# Antibody variants against quinol monooxygenase YgiN

The target was quinol monooxygenase YgiN from Microbacteriaceae: MTLRHVVTWTFAEPDPAARMRQLLEFKALLDALPPVIPEILALEVGINELYPDANWHITLVSEFADQAALERYQVHPAHKAVIEHNRGRTSGRAAVDFTVA

The starting antibody Fv, with its heavy chain (HC) and light chain (LC) each numbered sequentially, was: VH: EVQLVQSGAEVKKPGASVKVSCKASGYTSDYDYIHWVRQAPGQGLEWIGGIYPGSEVTKYRQKFQGRVTMTADTSTSTVYMELSSLRSEDTAVYYCARTTVYLEPGKITALIDVWGQGTLVTVSS VL: DVQVTQSPSSLSASVGDRVTITCRSSQSKSRLKTKNFLSWYLHKPGKAPQLLIYEVSNRLSGVPDRFSGSGSGTDFTLTISSLQPEDFATYYCMQNGAPRITFGQGTKVEIK

Predicted structure:
Amino acid sequence: MTLRHVVTWTFAEPDPAARMRQLLEFKALLDALPPVIPEILALEVGINELYPDANWHITLVSEFADQAALERYQVHPAHKAVIEHNRGRTSGRAAVDFTVA
Amino acid sequence: EVQLVQSGAEVKKPGASVKVSCKASGYTSDYDYIHWVRQAPGQGLEWIGGIYPGSEVTKYRQKFQGRVTMTADTSTSTVYMELSSLRSEDTAVYYCARTTVYLEPGKITALIDVWGQGTLVTVSS
Amino acid sequence: DVQVTQSPSSLSASVGDRVTITCRSSQSKSRLKTKNFLSWYLHKPGKAPQLLIYEVSNRLSGVPDRFSGSGSGTDFTLTISSLQPEDFATYYCMQNGAPRITFGQGTKVEIK
């Protein structure tokens, strides 16, 4: 059994080209975490490609062994650096955590 | 400047255990991950597993699950790798190596660039 | 598990030659496509492995310009543009991503 951690964000930047640059930066930072944070069993980042007027902008889908592993990930300095880099850019965040067999 | 210094060579009989130490000097952090990698004679590099010294969270390659234990003593900045039920094919040079994490504005880089000098473990009857 | 296959397993070359070593990674069995970072190492007998290239194409500080890395997806290449006497060694690619590290089998570069 593993824990699936899913987070989806909206970004505040109204210009689509500028927003895309921010999304690509955020994706690059998130994609760099697995080699740094061994608690991450899997991690995929997707930037929205459809329904731009309705859908949110970017999602993280990740896996951890359990809640304790997820909590160690959240306090890891590299994770904190990604959150700090993104400070002030996001306008919404939604998260779902669930167990997978 | 971080350096990793390993314990000296070991000669063991089949069925015994060996415990190799890796001491870090210079600046380190509790989030620096320490890897163990070996090379048997005539073979390539093989990752065994790794440990976060501060939390002692470990990850082992499946092949070694059940025979390897990694521990840490943060008061001496030392990690240990113990391999049990030794076989002749466990004869190898054992290295510790450190992931260095660079947190720059807008960039995260992880390098395994600091290596210990190696410890020869010989398993023979 | 992600597998990493290096080619060739050995080669003979002369000082001044251009040398190319390839590395191919398999896809992870995970349903999630975790990005993996590929590095290149040099290893000589009696010495610790030495990092040359990280994140596919970045030279570590102090590594000579004759070493270059390239590739994308599953196919990666280390090139030595003009082989020097100190370059005779075994070279390894290494894939680093969740959940584990995998080395290629190695490529021994020998003097002709």
């Amino acid at each position: 059994m593993t824990l699936r951690h899913v987070v989806t964000w909206t970004f505040a930047e109204p210009d689509p080209a500028a927003r895309m640059r921010q999304l690509l930066e955020f994706k690059a930072l998130l994609d760099a975490l697995p080699p740094v944070i061994p608690e991450i069993l899997a991690l995929e980042v997707g930037i929205n490609e459809l329904y731009p007027d309705a859908n949110w902008h970017i999602t993280l889908v990740s896996e951890f062994a359990d809640q304790a592993a997820l909590e160690r990930y959240q306090v890891h300095p590299a994770h904190k650096a990604v959150i700090e880099h993104n400070r002030g850019r996001t306008s919404g965040r939604a998260a779902v955590d669930f167990t997978v067999a | 400047e971080v350096q990793l210094v390993q314990s000296g060579a070991e000669v063991k009989k089949p069925g015994a255990s060996v415990k190799v130490s890796c001491k870090a000097s210079g600046y380190t952090s509790d989030y620096d991950y320490i890897h163990w990698v070996r090379q048997a004679p005539g073979q390539g590099l093989e990752w065994i597993g790794g440990i976060y010294p501060g939390s002692e969270v470990t990850k082992y390659r499946q092949k070694f699950q059940g025979r390897v234990t990694m521990t840490a003593d943060t008061s001496t900045s030392t990690v240990y790798m113990e391999l049990s039920s030794l076989r002749s094919e466990d004869t190898a040079v054992y290295y510790c190596a450190r992931t260095t994490v660079y947190l720059e504005p807008g960039k995260i880089t992880a390098l395994i660039d600091v290596w210990g000098q190696g410890t020869l473990v010989t398993v023979s009857s | 598990d992600v597998q990493v296959t290096q080619s060739p397993s050995s080669l003979s070359a002369s000082v001044g030659d251009r040398v190319t070593i390839t590395c191919r990674s398999s896809q992870s069995k995970s349903r999630l496509k975790t990005k993996n970072f590929l590095s290149w190492y040099l290893h000589k007998p009696g010495k610790a492995p030495q990092l040359l290239i990280y994140e596919v194409s970045n030279r570590l500080s102090g590594v000579p310009d004759r070493f270059s890395g390239s590739g994308s997806g599953t196919d990666f290449t280390l090139t030595i543009s003009s082989l020097q006497p100190e370059d005779f060694a075994t070279y390894y690619c290494m894939q680093n991503g969740a959940p584990r590290i995998t080395f290629g089998q190695g490529t021994k570069v020998e003097i002709k």

All structures and binding effects described here were computed, and none was measured.

1. HC Y52E had a positive predicted effect. In CDR-H2, the tyrosine had rested against target Pro38 and Glu39. Glutamate kept the Pro38 contact and formed a hydrogen bond to target His76, although it lay near the like charge of Glu39. A smaller, acidic side chain may suit the histidine well enough to outweigh that repulsion. Other contacts also shifted, with HC Val57 moving from target Arg72 to Pro38. This variant became the reference.

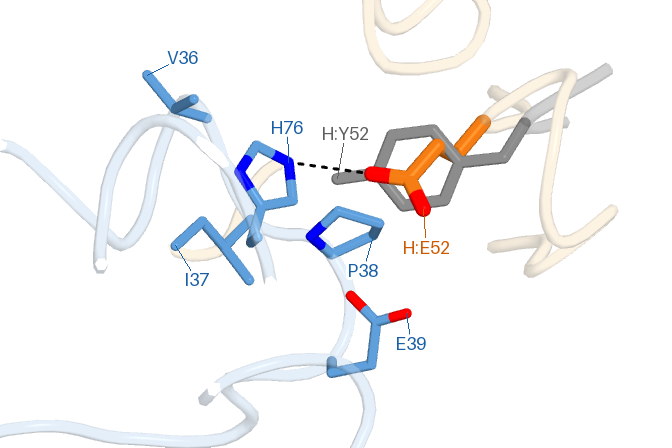
HC Y52E is shown with the old side chain in gray, the new one in orange and target residues, including Pro38, Glu39 and His76, in blue. Here and below, any dashes link polar atoms that lie close in one sampled model; the text counts only contacts that most of the models share.

2. HC G106H ranked about level with the reference. The CDR-H3 glycine had only grazed target Glu25, Leu29 and His85, whereas histidine lay against Glu25 and hydrogen-bonded to it. Such a bond may merely repay the cost of stripping water from its partners. Glycine was retained.

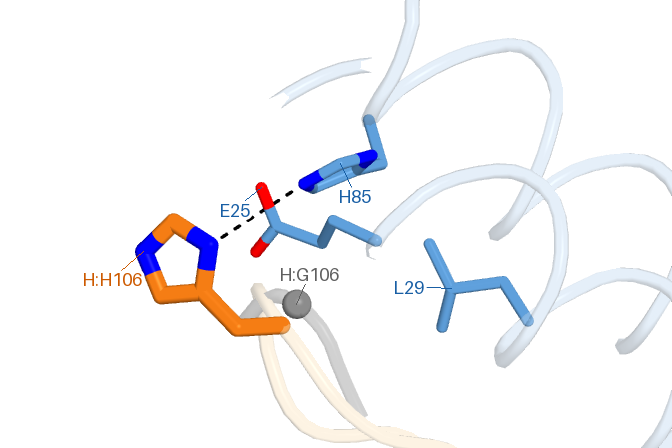
HC G106H is shown with target Glu25, Leu29 and His85.

3. LC K33Y was computed to be unfavorable. The backbone of this CDR-L1 lysine had hydrogen-bonded to target Glu44, but tyrosine found no lasting contact, and LC Pro99 lost touch with target Pro35. Since the bond had come from the main chain, the bulky ring may have disturbed how the loop sat. The change was dropped.

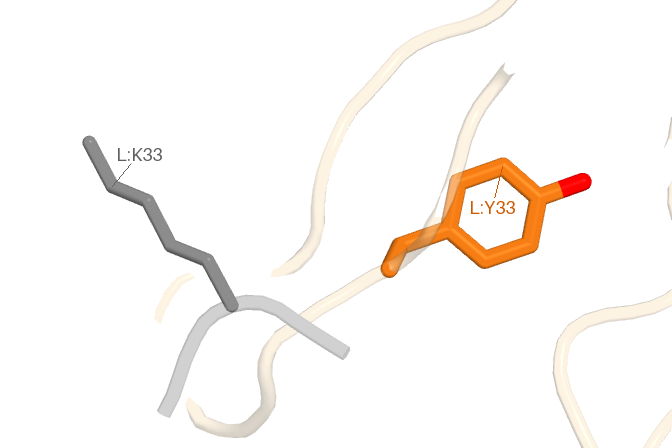
LC K33Y is shown with the old binder laid onto the new pose and no target residue near enough to draw.

4. LC K35N made little predicted difference. Lysine, also in CDR-L1, had leaned on target Asp31, while asparagine had no steady partner. Elsewhere, the bond from HC Glu52 to target His76 disappeared and CDR-H3 gained contact with target Pro77 and Ala78, so losses and gains may have balanced. The reference stood.

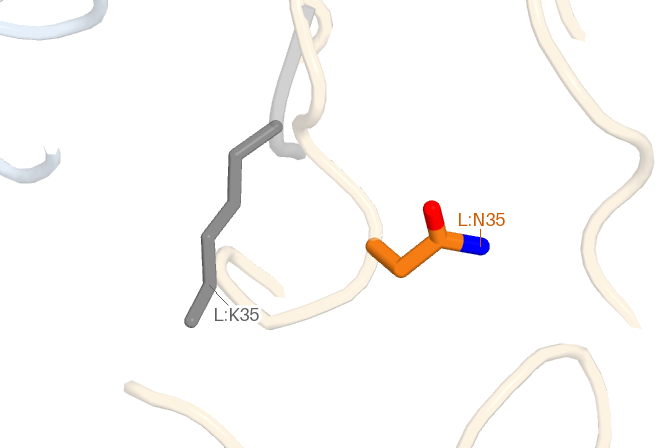
LC K35N is shown with the old binder superposed on the new pose and no target residue in drawing range.

5. With LC P99A, the antibody was expected to be a stronger binder. The CDR-L3 proline had touched target Pro35 and Pro38. Alanine kept only Pro35, but HC Lys59 gained a hydrogen bond to the backbone of target Ile40. Removing the rigid ring may have let both chains settle more comfortably around this proline-rich target loop. The change was carried forward.

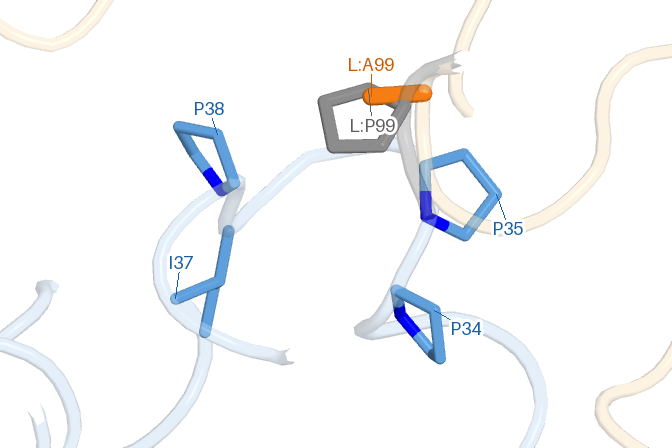
LC P99A is shown with target Pro34, Pro35, Ile37 and Pro38.

6. LC L32H and LC A98G together ranked far worse. The CDR-L1 leucine had covered Ala42, Glu44, Val61 and Ser62 on the target's strands, whereas histidine met Ala42 and Glu63. In CDR-L3, glycine gave up alanine's faint contact with target Ile40 and Leu41. The bonds from LC Lys33 to target Glu44 and from HC Glu52 to target His76 also vanished. A poorly seated histidine or a looser CDR-L3 could have been responsible, and neither change was kept.

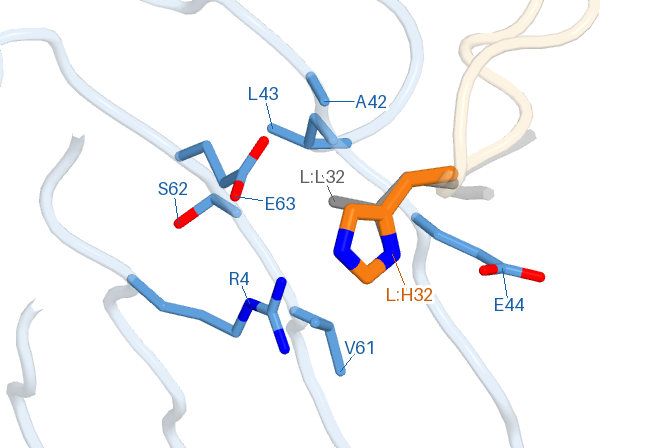
LC L32H is shown among target Ala42, Glu44, Val61, Ser62 and Glu63.

7. LC A98D was expected to hurt binding. Aspartate still brushed target Pro34 and Pro35 but, unlike alanine, did not approach Ile40 or Leu41. These neighbors are nonpolar, so a carboxylate probably found little to compensate for any water it shed. Alanine stayed.

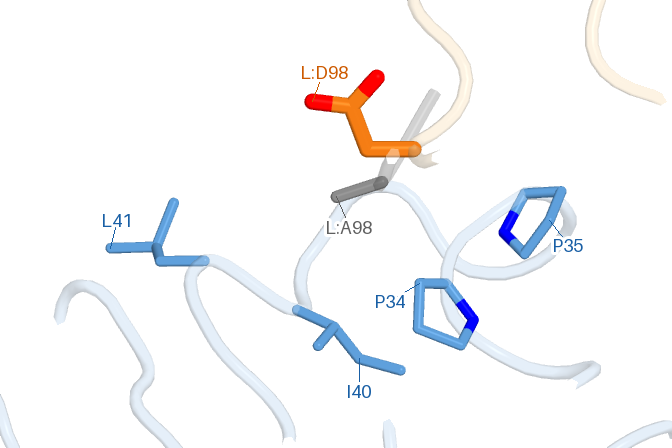
LC A98D is shown with target Pro34, Pro35, Ile40 and Leu41.

8. The pairing of HC Y33L with HC L103Y was computed to be favorable. In CDR-H1, leucine kept the tyrosine's contact with target Pro38 and added Val36, a natural partner for an aliphatic group. In CDR-H3, tyrosine lay against Ala78 and Ala81 of a target helix, as leucine had, and added a hydrogen bond to the Ala78 backbone. The round could not divide the credit, and both changes entered the reference.

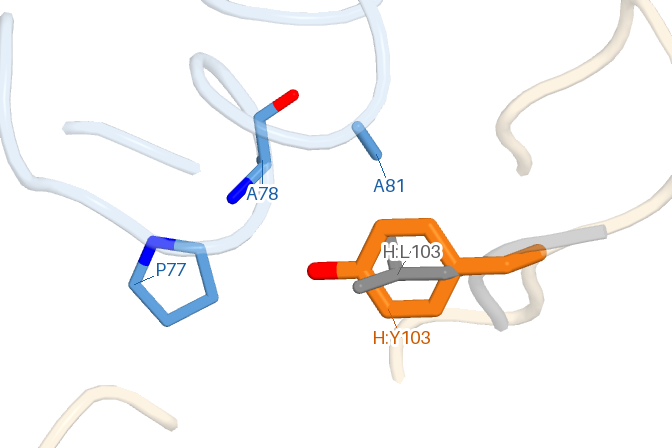
HC L103Y is shown with target Pro77, Ala78 and Ala81.

9. LC L32F left the ranking essentially unchanged. Phenylalanine preserved leucine's contacts with target Ala42, Val61 and Ser62, and traded Glu44 for Arg4 and Glu63. The strand surface apparently had room for a ring without rewarding it, and leucine remained.

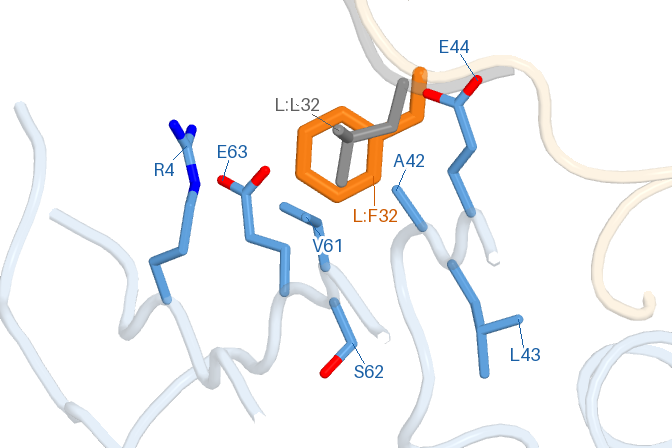
LC L32F is shown among target Arg4, Ala42, Val61, Ser62 and Glu63.

10. For HC P105S with LC K33N, the predicted effect was neutral. Serine, like proline, only skimmed the target near Glu25. Asparagine reproduced lysine's contact and backbone hydrogen bond with target Glu44, suggesting that this position did not need a positive charge. HC Tyr103 lost its bond to target Ala78 at no evident net cost. Neither change was adopted.

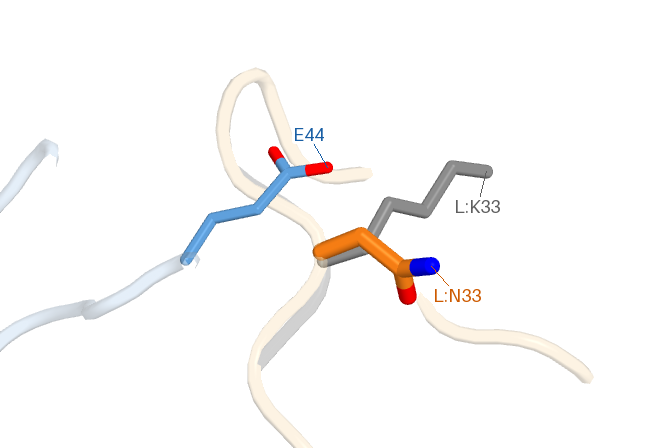
LC K33N is shown beside target Glu44.

11. HC Y103V combined with LC L32Y ranked about the same as the reference. Valine lost the hold on target Ala78 and scarcely reached Ala81. The new LC tyrosine spread over the target's strands and hydrogen-bonded to Arg4 and Glu63, which leucine's side chain could not do. A gain at one site may have offset a loss at the other, or both may have mattered little. The pair was set aside.

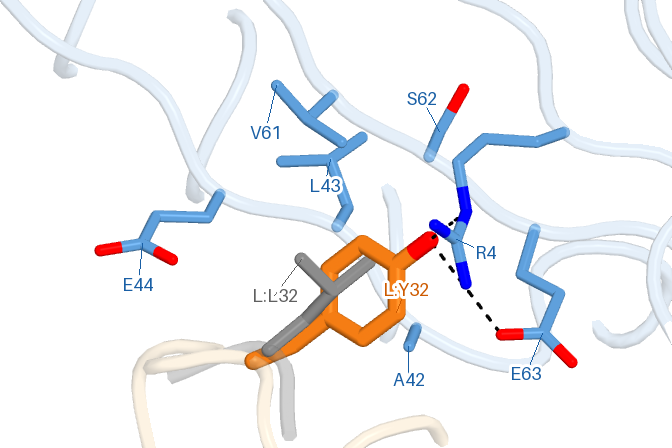
LC L32Y is shown among target Arg4, Ala42, Leu43, Val61 and Glu63.

12. The reversions HC E52Y and HC Y103L were expected to give a weaker binder. Tyrosine touched target Pro38 and His76 without glutamate's hydrogen bond, while leucine retained target Ala81 but lost Ala78. CDR-H1 also lost contact with target Val36 and His76. A new bond from HC Ser55 to target Glu39 apparently did not compensate, and the reference was kept.

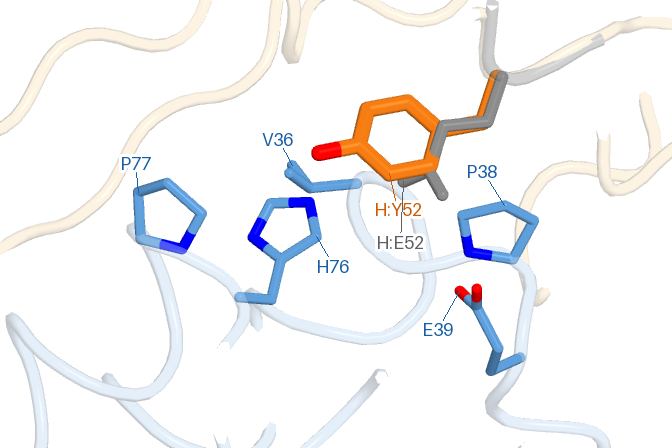
HC E52Y is shown with target Val36, Pro38, Glu39, His76 and Pro77.

13. HC E52Y with LC A99P had a strongly negative predicted effect. Tyrosine bonded to the backbone of target Val36 instead of to His76, and proline left target Pro35 for a glancing contact with Leu41. HC Lys59 lost its bond to target Ile40, and HC Leu33 parted from target Val36. Both positions had mattered singly, in rounds 1 and 5, so both reversions probably contributed. They were discarded.

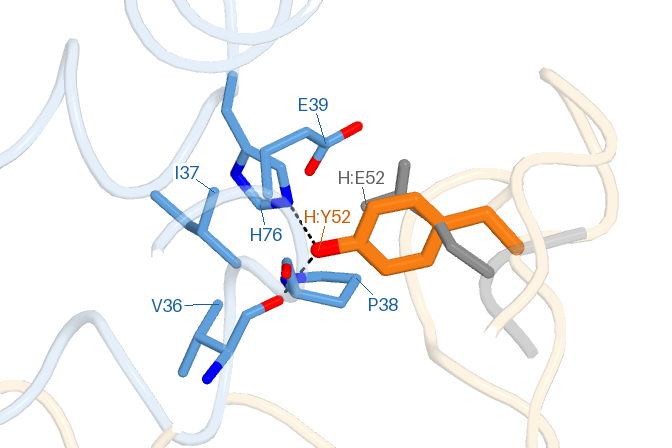
HC E52Y is shown with target Val36, Ile37, Pro38, Glu39 and His76.

14. HC E52Y together with LC L32F ranked worse. Phenylalanine made the same contacts as in round 9, where it had been neutral, which pointed to the tyrosine. Here that residue did hydrogen-bond to target His76, yet HC Leu33 lost target Val36 and Pro38. Glutamate's advantage therefore seemed to lie in its charge or smaller bulk, beyond the bond itself. Neither change was retained.

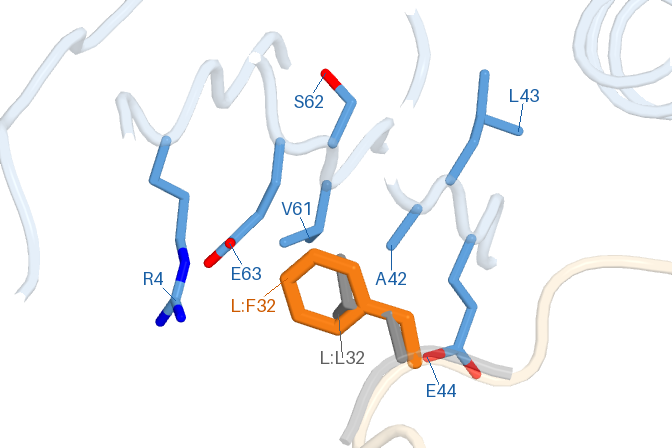
LC L32F is shown near target Arg4, Ala42, Glu44, Val61 and Glu63.

15. HC K107I was expected neither to help nor to hurt. Both side chains made only marginal contact with target Leu29, so this CDR-H3 position probably offered little chance to bury a hydrophobic group. Lysine stayed.

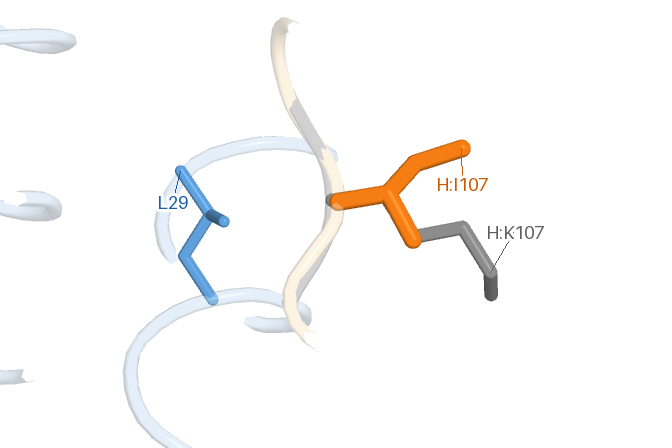
HC K107I is shown beside target Leu29.

16. HC G106H with LC L32S was computed to be roughly neutral. Histidine again bonded to target Glu25, and the backbone of HC Pro105 gained a bond to target His85. Serine surrendered leucine's broad contact, just brushing target Ala42 and Leu43, and LC Lys33 lost its bond to target Glu44. The CDR-H3 gains may have covered these losses, or the strand contacts may have been dispensable. The reference was unchanged.

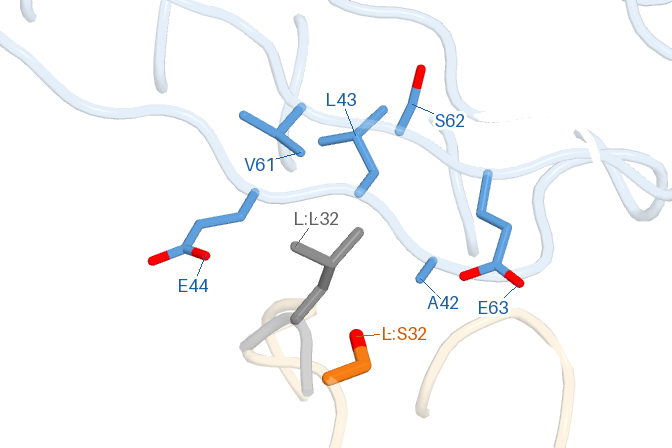
LC L32S is shown among target Ala42, Leu43, Glu44 and Val61.

The best design was the reference set in round 8, which carried HC Y33L, HC Y52E, HC L103Y and LC P99A. It ranked far better than the start, and its interface was predicted with confidence. Its sequence was: VH: EVQLVQSGAEVKKPGASVKVSCKASGYTSDYDLIHWVRQAPGQGLEWIGGIEPGSEVTKYRQKFQGRVTMTADTSTSTVYMELSSLRSEDTAVYYCARTTVYYEPGKITALIDVWGQGTLVTVSS VL: DVQVTQSPSSLSASVGDRVTITCRSSQSKSRLKTKNFLSWYLHKPGKAPQLLIYEVSNRLSGVPDRFSGSGSGTDFTLTISSLQPEDFATYYCMQNGAARITFGQGTKVEIK

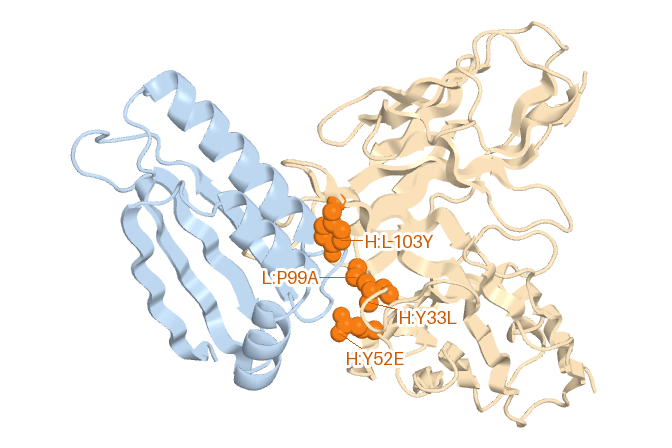
The whole final complex is shown with the target in pale blue, the binder in pale orange and the side chains that differ from the start as orange spheres.

The predictions favored a binder that fitted closely around the largely nonpolar stretch from target Pro34 to Ile40. HC Leu33, HC Val57 and HC Val101 met target Val36 or Pro38, while LC Phe37, LC Asn96 and LC Ala99 surrounded target Pro35. HC Lys59 and LC Thr34 bonded to the target backbone, though neither was varied. The clearest preferences were glutamate over tyrosine at HC 52, beside target His76, and alanine over proline at LC 99. An aliphatic side chain at HC 33 and a tyrosine at HC 103, reaching target Ala78, were favored as a pair.

On the target's strands, LC 32 accepted leucine or phenylalanine, and also tyrosine or serine alongside other changes. Histidine at HC 106 and isoleucine at HC 107 brought no predicted gain. Besides tyrosine at HC 52 and proline at LC 99, the predictions favored avoiding a bulky ring at LC 33, an acid at LC 98, and histidine at LC 32 combined with glycine at LC 98.